# Mutating an antibody Fv against a THUMP domain

The target is the THUMP domain of a probable tRNA sulfurtransferase from Lactobacillus delbrueckii subsp. bulgaricus: EPVNDRLKVVFGIQTYSPVIKTEKSLEAIEKTALELMQATYKAGMTFKVNTRRSDHKFIYDTNQLNQMVADYLYNHMEGLQAEMKHPDMVLLLEIRQDGAYISNQL

The starting binder is an antibody Fv: VH: QVQLVQSGAEVKKPGSSVKVSCKASGYSFTDSTISWVRQAPGQGLEYLGIIFPEYGITNYNEKFKGRVTITADKSTSTAYMELSSLRSEDTAVYYCARRPIYVLPGEDDEDVWGQGTMVTVSS VL: DVVMTQSPLSLPVTLGQPASISCRSSQSRLGPNTIIPLYWFQQRPGQSPRRLIYKVSNRDSGVPDRFSGSGSGTDFTLKISRVEAEDVGVYYCMQLPGRLYTFGQGTKLEIK

Backbone model:
Amino acid sequence: EPVNDRLKVVFGIQTYSPVIKTEKSLEAIEKTALELMQATYKAGMTFKVNTRRSDHKFIYDTNQLNQMVADYLYNHMEGLQAEMKHPDMVLLLEIRQDGAYISNQL
Amino acid sequence: QVQLVQSGAEVKKPGSSVKVSCKASGYSFTDSTISWVRQAPGQGLEYLGIIFPEYGITNYNEKFKGRVTITADKSTSTAYMELSSLRSEDTAVYYCARRPIYVLPGEDDEDVWGQGTMVTVSS
Amino acid sequence: DVVMTQSPLSLPVTLGQPASISCRSSQSRLGPNTIIPLYWFQQRPGQSPRRLIYKVSNRDSGVPDRFSGSGSGTDFTLKISRVEAEDVGVYYCMQLPGRLYTFGQGTKLEIK
């Protein structure tokens, strides 16, 4: 399945934005988000969770997913700090018919 | 300050239900989760479930799924835990606990517990 | 399912002496590249539980610095450098595999 990976190079820090496909369950989405954030997030950065849904039948809406995933990450990672306007990193959750697609962006 | 006040002790018959309330004050009720934990006499702590009050989303310990219902009333800043089909082994102190949701406002990570509610199940 | 095993279950200590409580988890990870952080709670006689340590080694606000947490993987330790009378109670370790709080059996600390 083609996924549009976004690779970003930041001066002094090389940031990659892989897109990871997982099952459409809260458990799978949370575990995958945690893996990605633990690999890329540095203590002292700010973050936000942003959800897009092309599968409108999914049990959770965007606000619910944003809140639940942010809470999960906060409780499983040290040094997280939320910022809604100008976060250093955005964790993107894309809920599609065939899966959940998870990536981060600077 | 942040405070959780629970309803008073209850004595129940086997097969009945109990509903324990947990009234929050001193913070924005929808900015935190509420979890429920119980402790049978002389025993350790046992988790029941959690609620996100803004959207009413819950997650339950599978041991209690089907018997436990957790709800929240935003207008009164009160969470509820209802346990049905009570048995003698459900005799315990039931606690509510507040944990802020990291997203909002990011300042206060205070862990706060209610005073506990003794529920006694006896024939 | 994650099982948390505490040792010892009963810990008599002389006032002013150190105390050490161990917690072992049956599982160290939520998935291949994730870890499960550990928490410590104190329950004084007749009181509600109180969180002391979050995410292995971070003291909550108002927790005296004589309490410290350490560990990694599946093995974790709570230390009290000098036990005071107010430290009497039961201590629980806890992990959150997902949103499922999983507690150890508890360690009862007593002054002998």

The site is mostly helical. Its centre runs from Asn63 to His76 and mixes polar side chains (Gln67, Asp71, Asn75) with more hydrophobic ones (Met68, Tyr74). It extends to a helix bearing Glu30, Leu34 and Gln38, a loop at Met77 and Glu78, and a strand around Ala82.

Binder residues are marked HC (heavy chain) or LC (light chain), and unmarked residues belong to the target. Numbering is sequential along each chain and follows no antibody scheme. Each step makes one mutation in the working design, the best variant so far. All structures and binding effects here are computed, not measured.

## 1. LC Arg99Gly

LC Arg99Gly, in CDR-L3, is predicted to be severely damaging. The arginine forms salt bridges with Glu30 and Asp71, lies against Met68 and hydrogen-bonds to its backbone. With glycine, the Fv cannot be placed reliably on the target. A long, positive side chain probably anchors the light chain on this acidic patch, and the working design keeps it.

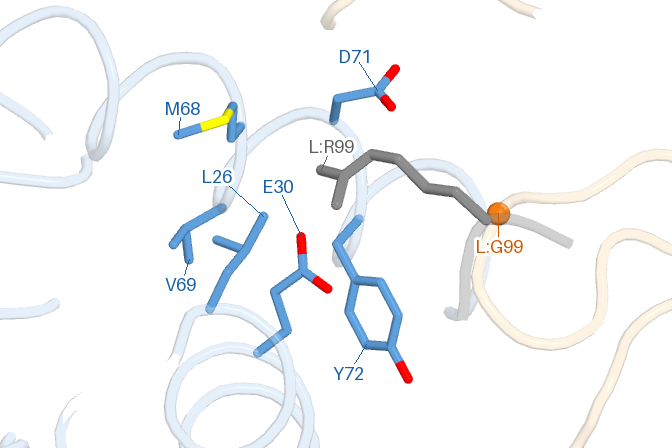
LC Arg99Gly near Glu30, Met68 and Asp71, with the old side chain in gray, the new residue in orange and target residues in blue. The close-ups each come from a single predicted structure, whose polar contacts are dashed; the description keeps to bonds found in a majority of the models.

## 2. LC Lys55Met

With LC Lys55Met, in CDR-L2, the modelled interaction gets much weaker. The lysine hydrogen-bonds to the backbone of Tyr74 and Met77 and rests against both, as well as Asn75. The variant has no dependable binding mode. Methionine is similar in size but lacks the charged amino group, which likely suits the exposed carbonyls at the end of the helix. Lysine stays.

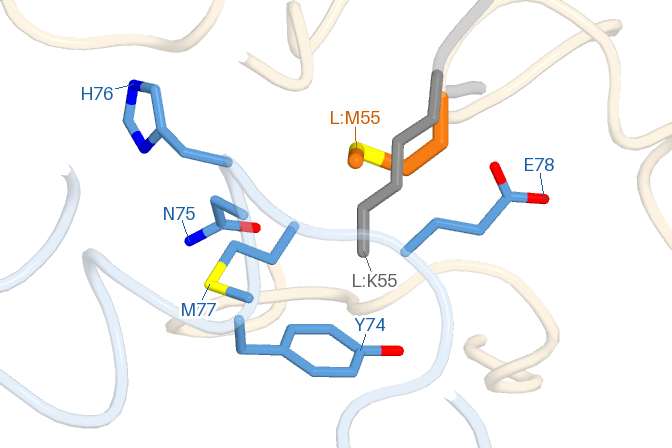
LC Lys55Met laid onto the working design's pose, beside Tyr74, Asn75 and Met77.

## 3. HC Thr33Val

HC Thr33Val, in CDR-H1, is predicted to be advantageous and enters the working design. Threonine only grazes Asp71, and valine, which replaces its hydroxyl with a methyl, makes no lasting target contact.

Elsewhere, HC Tyr55 gains a backbone hydrogen bond to Gln64, and LC Ile35 settles against Met77 and Glu78. Hydrogen bonds from HC Arg99 to Asn75 and from the LC Leu96 backbone to His76 disappear. The benefit may be indirect, arising from a small adjustment in how the loops sit.

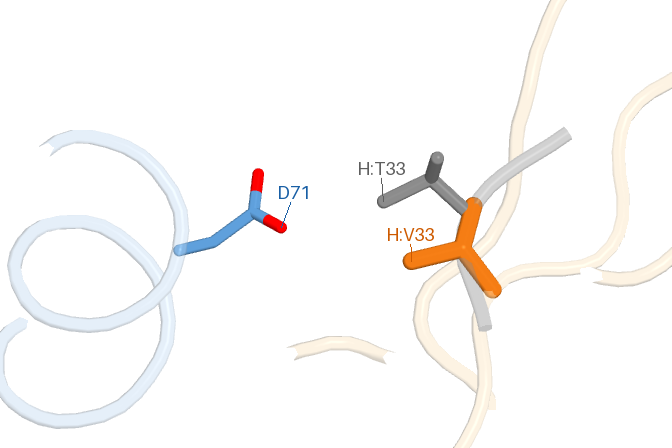
HC Thr33Val, shown with target Asp71.

## 4. HC Val103Met

HC Val103Met, in CDR-H3, underperforms badly in silico and is dropped. Valine leans on Tyr74 while its main chain hydrogen-bonds to that of Ala82. Methionine still touches Tyr74, but the backbone bond is gone, as is the packing of HC Asp109 against Tyr74. Beta-branched residues favor extended backbones, so valine may hold the loop in shape to pair with the target strand.

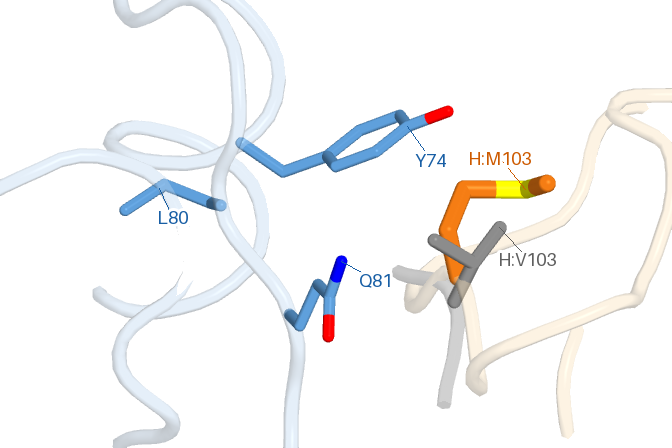
HC Val103Met beside Tyr74, Leu80 and Gln81.

## 5. LC Lys55Gln

LC Lys55Gln is predicted to be strongly deleterious. Where lysine bonds to the backbone of Tyr74 and Met77, glutamine yields no trustworthy model of the complex. Its amide can donate hydrogen bonds, but the side chain is shorter and neutral, which suggests that reach or charge matters too. The working design is unchanged.

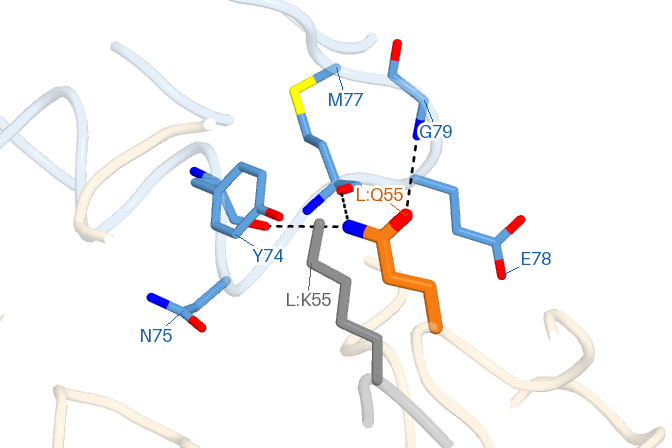
LC Lys55Gln near Tyr74, Asn75, Met77 and Glu78.

## 6. HC Tyr102Leu

The modelled interaction gets far weaker with HC Tyr102Leu, in CDR-H3. The tyrosine spans Ala70, Tyr74, Ala82 and Met84, whereas leucine reaches only the alanines. Hydrogen bonds also vanish between HC Val103 and Ala82, HC Tyr55 and Gln64, and LC Tyr39 and Asn75. The broad ring seems to fill the hydrophobic surface between helix and strand, steadying the wider interface. Tyrosine is retained.

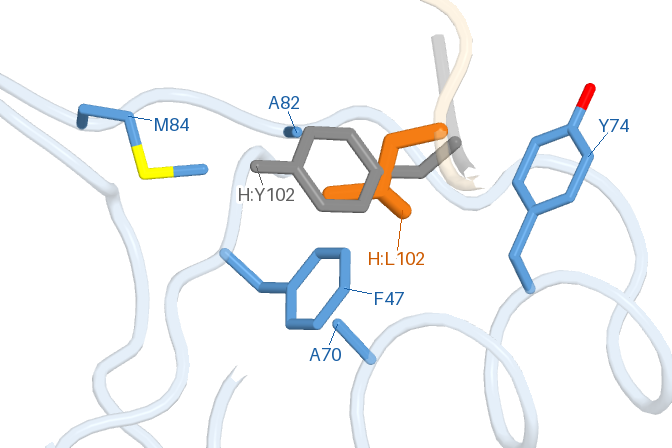
HC Tyr102Leu among Ala70, Tyr74, Ala82 and Met84.

## 7. HC Tyr55His

HC Tyr55His, in CDR-H2, underperforms in silico and is set aside. Tyrosine lies along Asn63 and Gln67, with a backbone hydrogen bond to Gln64. The variant adopts a different pose, in which histidine touches Ile20 and hydrogen-bonds to Thr32. The smaller, more polar ring perhaps supports the original arrangement less well, though the changed pose makes a local explanation uncertain.

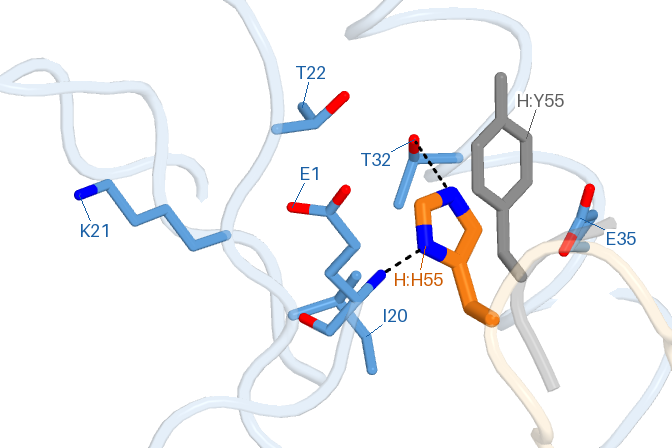
HC Tyr55His near Ile20 and Thr32, with the old binder laid onto the new pose.

## 8. LC Thr34Asn

LC Thr34Asn, in CDR-L1, is predicted to be neutral. Threonine only brushes target Leu34, Gln38 and His76. Asparagine sits more firmly on Leu34, while the backbone hydrogen bond from HC Tyr55 to Gln64 is lost. These changes may offset each other, or both may be minor. The working design keeps threonine.

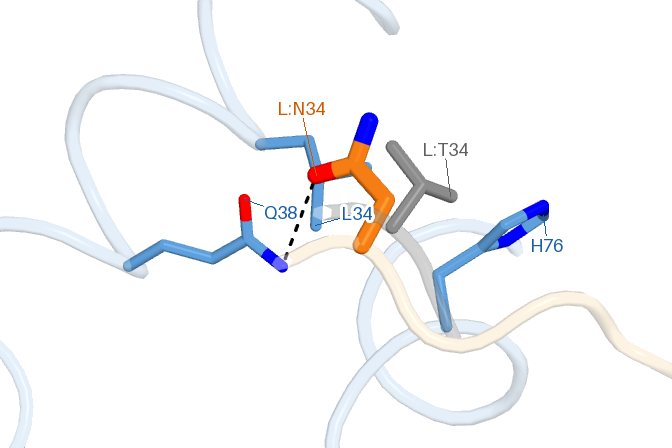
LC Thr34Asn with target Leu34, Gln38 and His76.

## 9. LC Lys55Tyr

LC Lys55Tyr is predicted to be highly damaging and is not kept. No convincing pose replaces the one in which lysine engages the Tyr74 and Met77 backbone. Tyrosine offers a hydroxyl, but on a bulky, rigid, uncharged ring. Together with methionine and glutamine, it points to a need for a positive group on a slender, flexible chain.

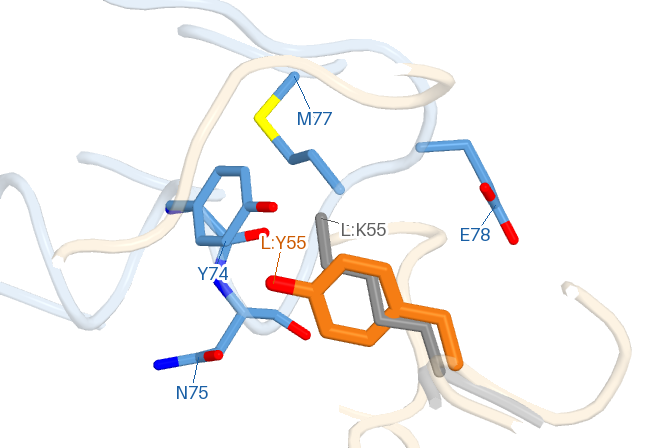
LC Lys55Tyr superposed on the working design's pose, near Tyr74, Asn75 and Met77.

## 10. LC Arg99Ser

LC Arg99Ser underperforms by a wide margin in silico. In the current working design, arginine pairs with Glu30 and both touches and hydrogen-bonds to Met68. Serine, like glycine, leaves the placement of the Fv uncertain. A short polar group apparently cannot replace the reach and charge of arginine, which remains.

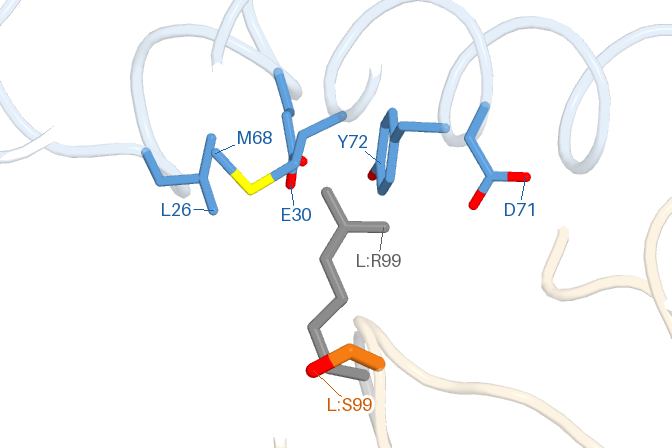
LC Arg99Ser laid onto the working design's pose, near Glu30, Met68 and Asp71.

## 11. HC Phe52Ser

HC Phe52Ser, in CDR-H2, makes the modelled interaction much weaker and is discarded. Phenylalanine covers Gln67 and Asp71, a helical turn apart, and with serine no reliable complex emerges. Even polar residues offer methylene groups for a ring to lie on, and serine is probably too small to cover them.

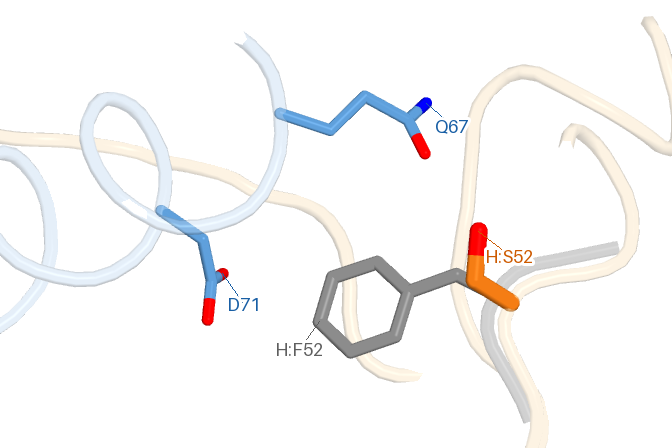
HC Phe52Ser overlaid on the working design's pose, with Gln67 and Asp71.

## 12. HC Asp108Glu

HC Asp108Glu, in CDR-H3, outperforms the working design in silico and is carried forward. The mutation preserves the negative charge and adds a methylene. Neither side chain has a persistent contact with the target, so the contacts do not explain the gain.

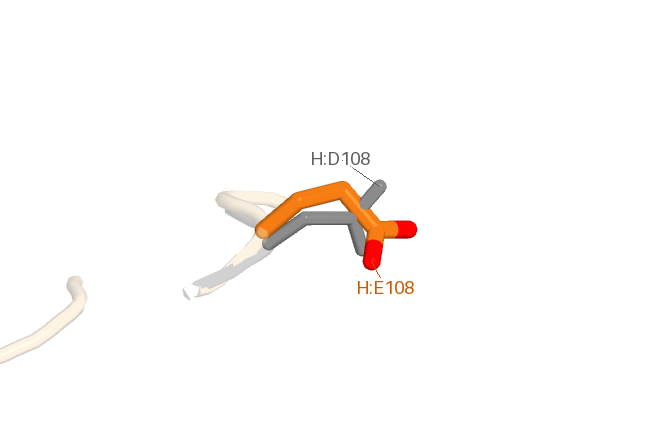
HC Asp108Glu, with no target residue close enough to draw.

## 13. HC Arg99Met

HC Arg99Met, in CDR-H3, is predicted to be severely deleterious. This heavy-chain arginine forms a salt bridge with Asp71, and the methionine variant finds no well-defined pose. Methionine preserves much of the length but none of the charge, so the ion pair is the likely requirement. Arginine stays.

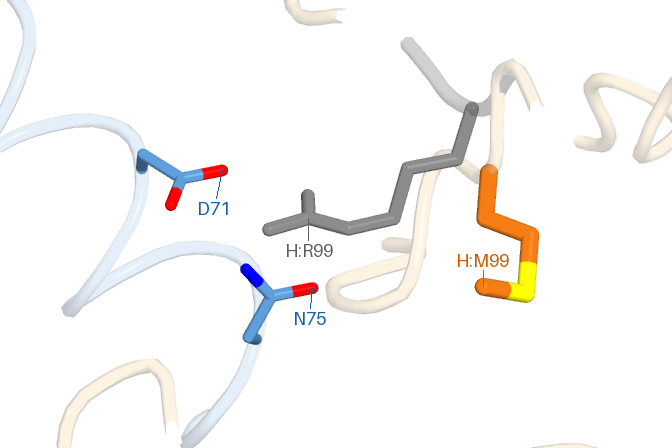
HC Arg99Met laid onto the working design's pose, beside Asp71 and Asn75.

## 14. HC Phe52Tyr

HC Phe52Tyr is predicted to be tolerated, with no clear gain. The ring still covers Gln67 and Asp71, and now also touches Met68 and hydrogen-bonds to Asp71. The new bond may only repay the cost of removing water from the polar groups. Given the serine result, the ring itself appears to be what counts. The working design keeps phenylalanine.

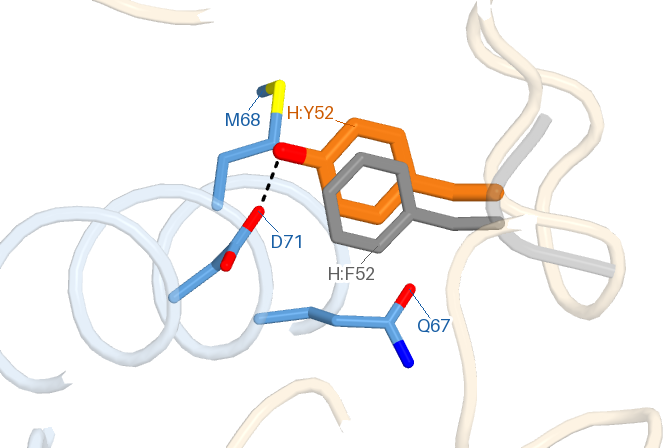
HC Phe52Tyr with Gln67, Met68 and Asp71.

## 15. LC Pro97Ser

LC Pro97Ser, in CDR-L3, is predicted to be beneficial and joins the working design. Neither residue engages the target consistently. Elsewhere, LC Ile35 gains contact with His76, while LC Arg99 loses its hydrogen bond to the Met68 backbone. Releasing proline's constraint on the main chain may let the light-chain loops settle differently, but the contacts do not establish this.

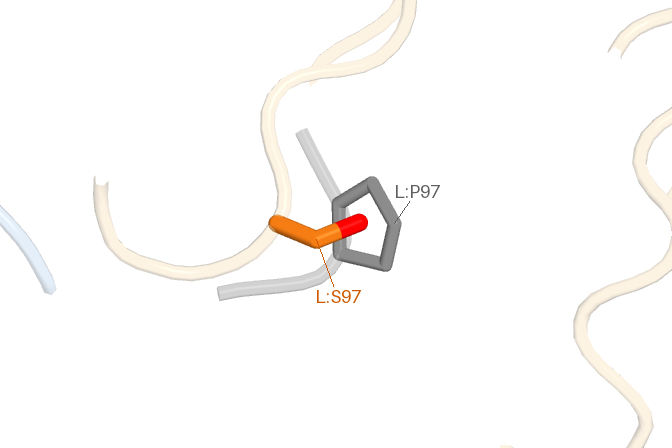
LC Pro97Ser, with no target residue near enough to show.

## 16. LC Thr34Leu

With LC Thr34Leu, the modelled interaction stays about as strong. Threonine by now rests against target Leu34. The new leucine only skims that residue and His76, and LC Ile35 loses contact with Met77. As with asparagine, this position seems fairly indifferent to the swap, and threonine is kept.

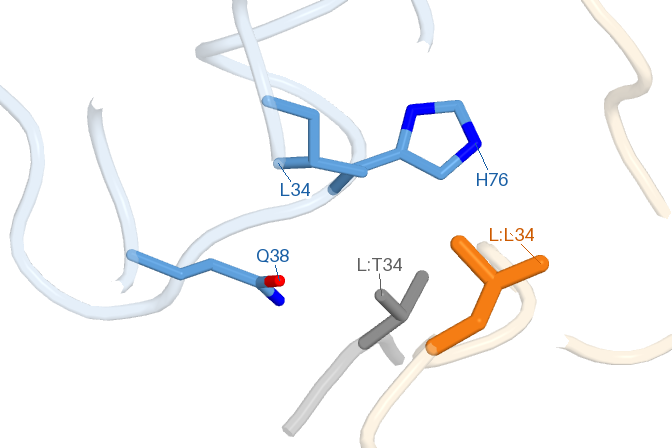
LC Thr34Leu with target Leu34, Gln38 and His76.

## The resulting design

The best design of the series carries HC Thr33Val, HC Asp108Glu and LC Pro97Ser. It far outperforms the start in silico, and its interface is predicted with confidence.

Its sequence is: VH: QVQLVQSGAEVKKPGSSVKVSCKASGYSFTDSVISWVRQAPGQGLEYLGIIFPEYGITNYNEKFKGRVTITADKSTSTAYMELSSLRSEDTAVYYCARRPIYVLPGEEDEDVWGQGTMVTVSS VL: DVVMTQSPLSLPVTLGQPASISCRSSQSRLGPNTIIPLYWFQQRPGQSPRRLIYKVSNRDSGVPDRFSGSGSGTDFTLKISRVEAEDVGVYYCMQLSGRLYTFGQGTKLEIK

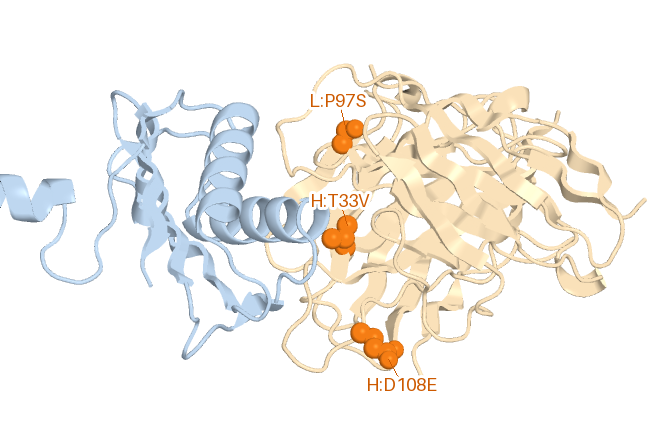
The whole final complex, with the target in pale blue, the binder in pale orange and the side chains that differ from the start as orange spheres.

## What this target wants from a binder

The predictions favor long, positive side chains at three positions: HC Arg99 against Asp71, LC Arg99 against Glu30, and LC Lys55 against the backbone of Tyr74 and Met77.

They also favor aromatic rings along the central helix: phenylalanine or tyrosine at HC 52 over Gln67 and Asp71, tyrosine at HC 55 beside Asn63 and Gln67, and tyrosine at HC 102 between helix and strand. At HC 103, valine is preferred to methionine, probably because it supports backbone pairing with Ala82.

There is more latitude around these anchors. LC 34 accepts threonine, asparagine or leucine about equally. The favored HC Val33, HC Glu108 and LC Ser97 make no stable target contact, so their predicted benefit is presumably indirect.

The changes to avoid, according to the predictions, are neutralizing the positive anchors, shrinking or removing the aromatic rings, and disturbing the backbone pairing between CDR-H3 and the target strand.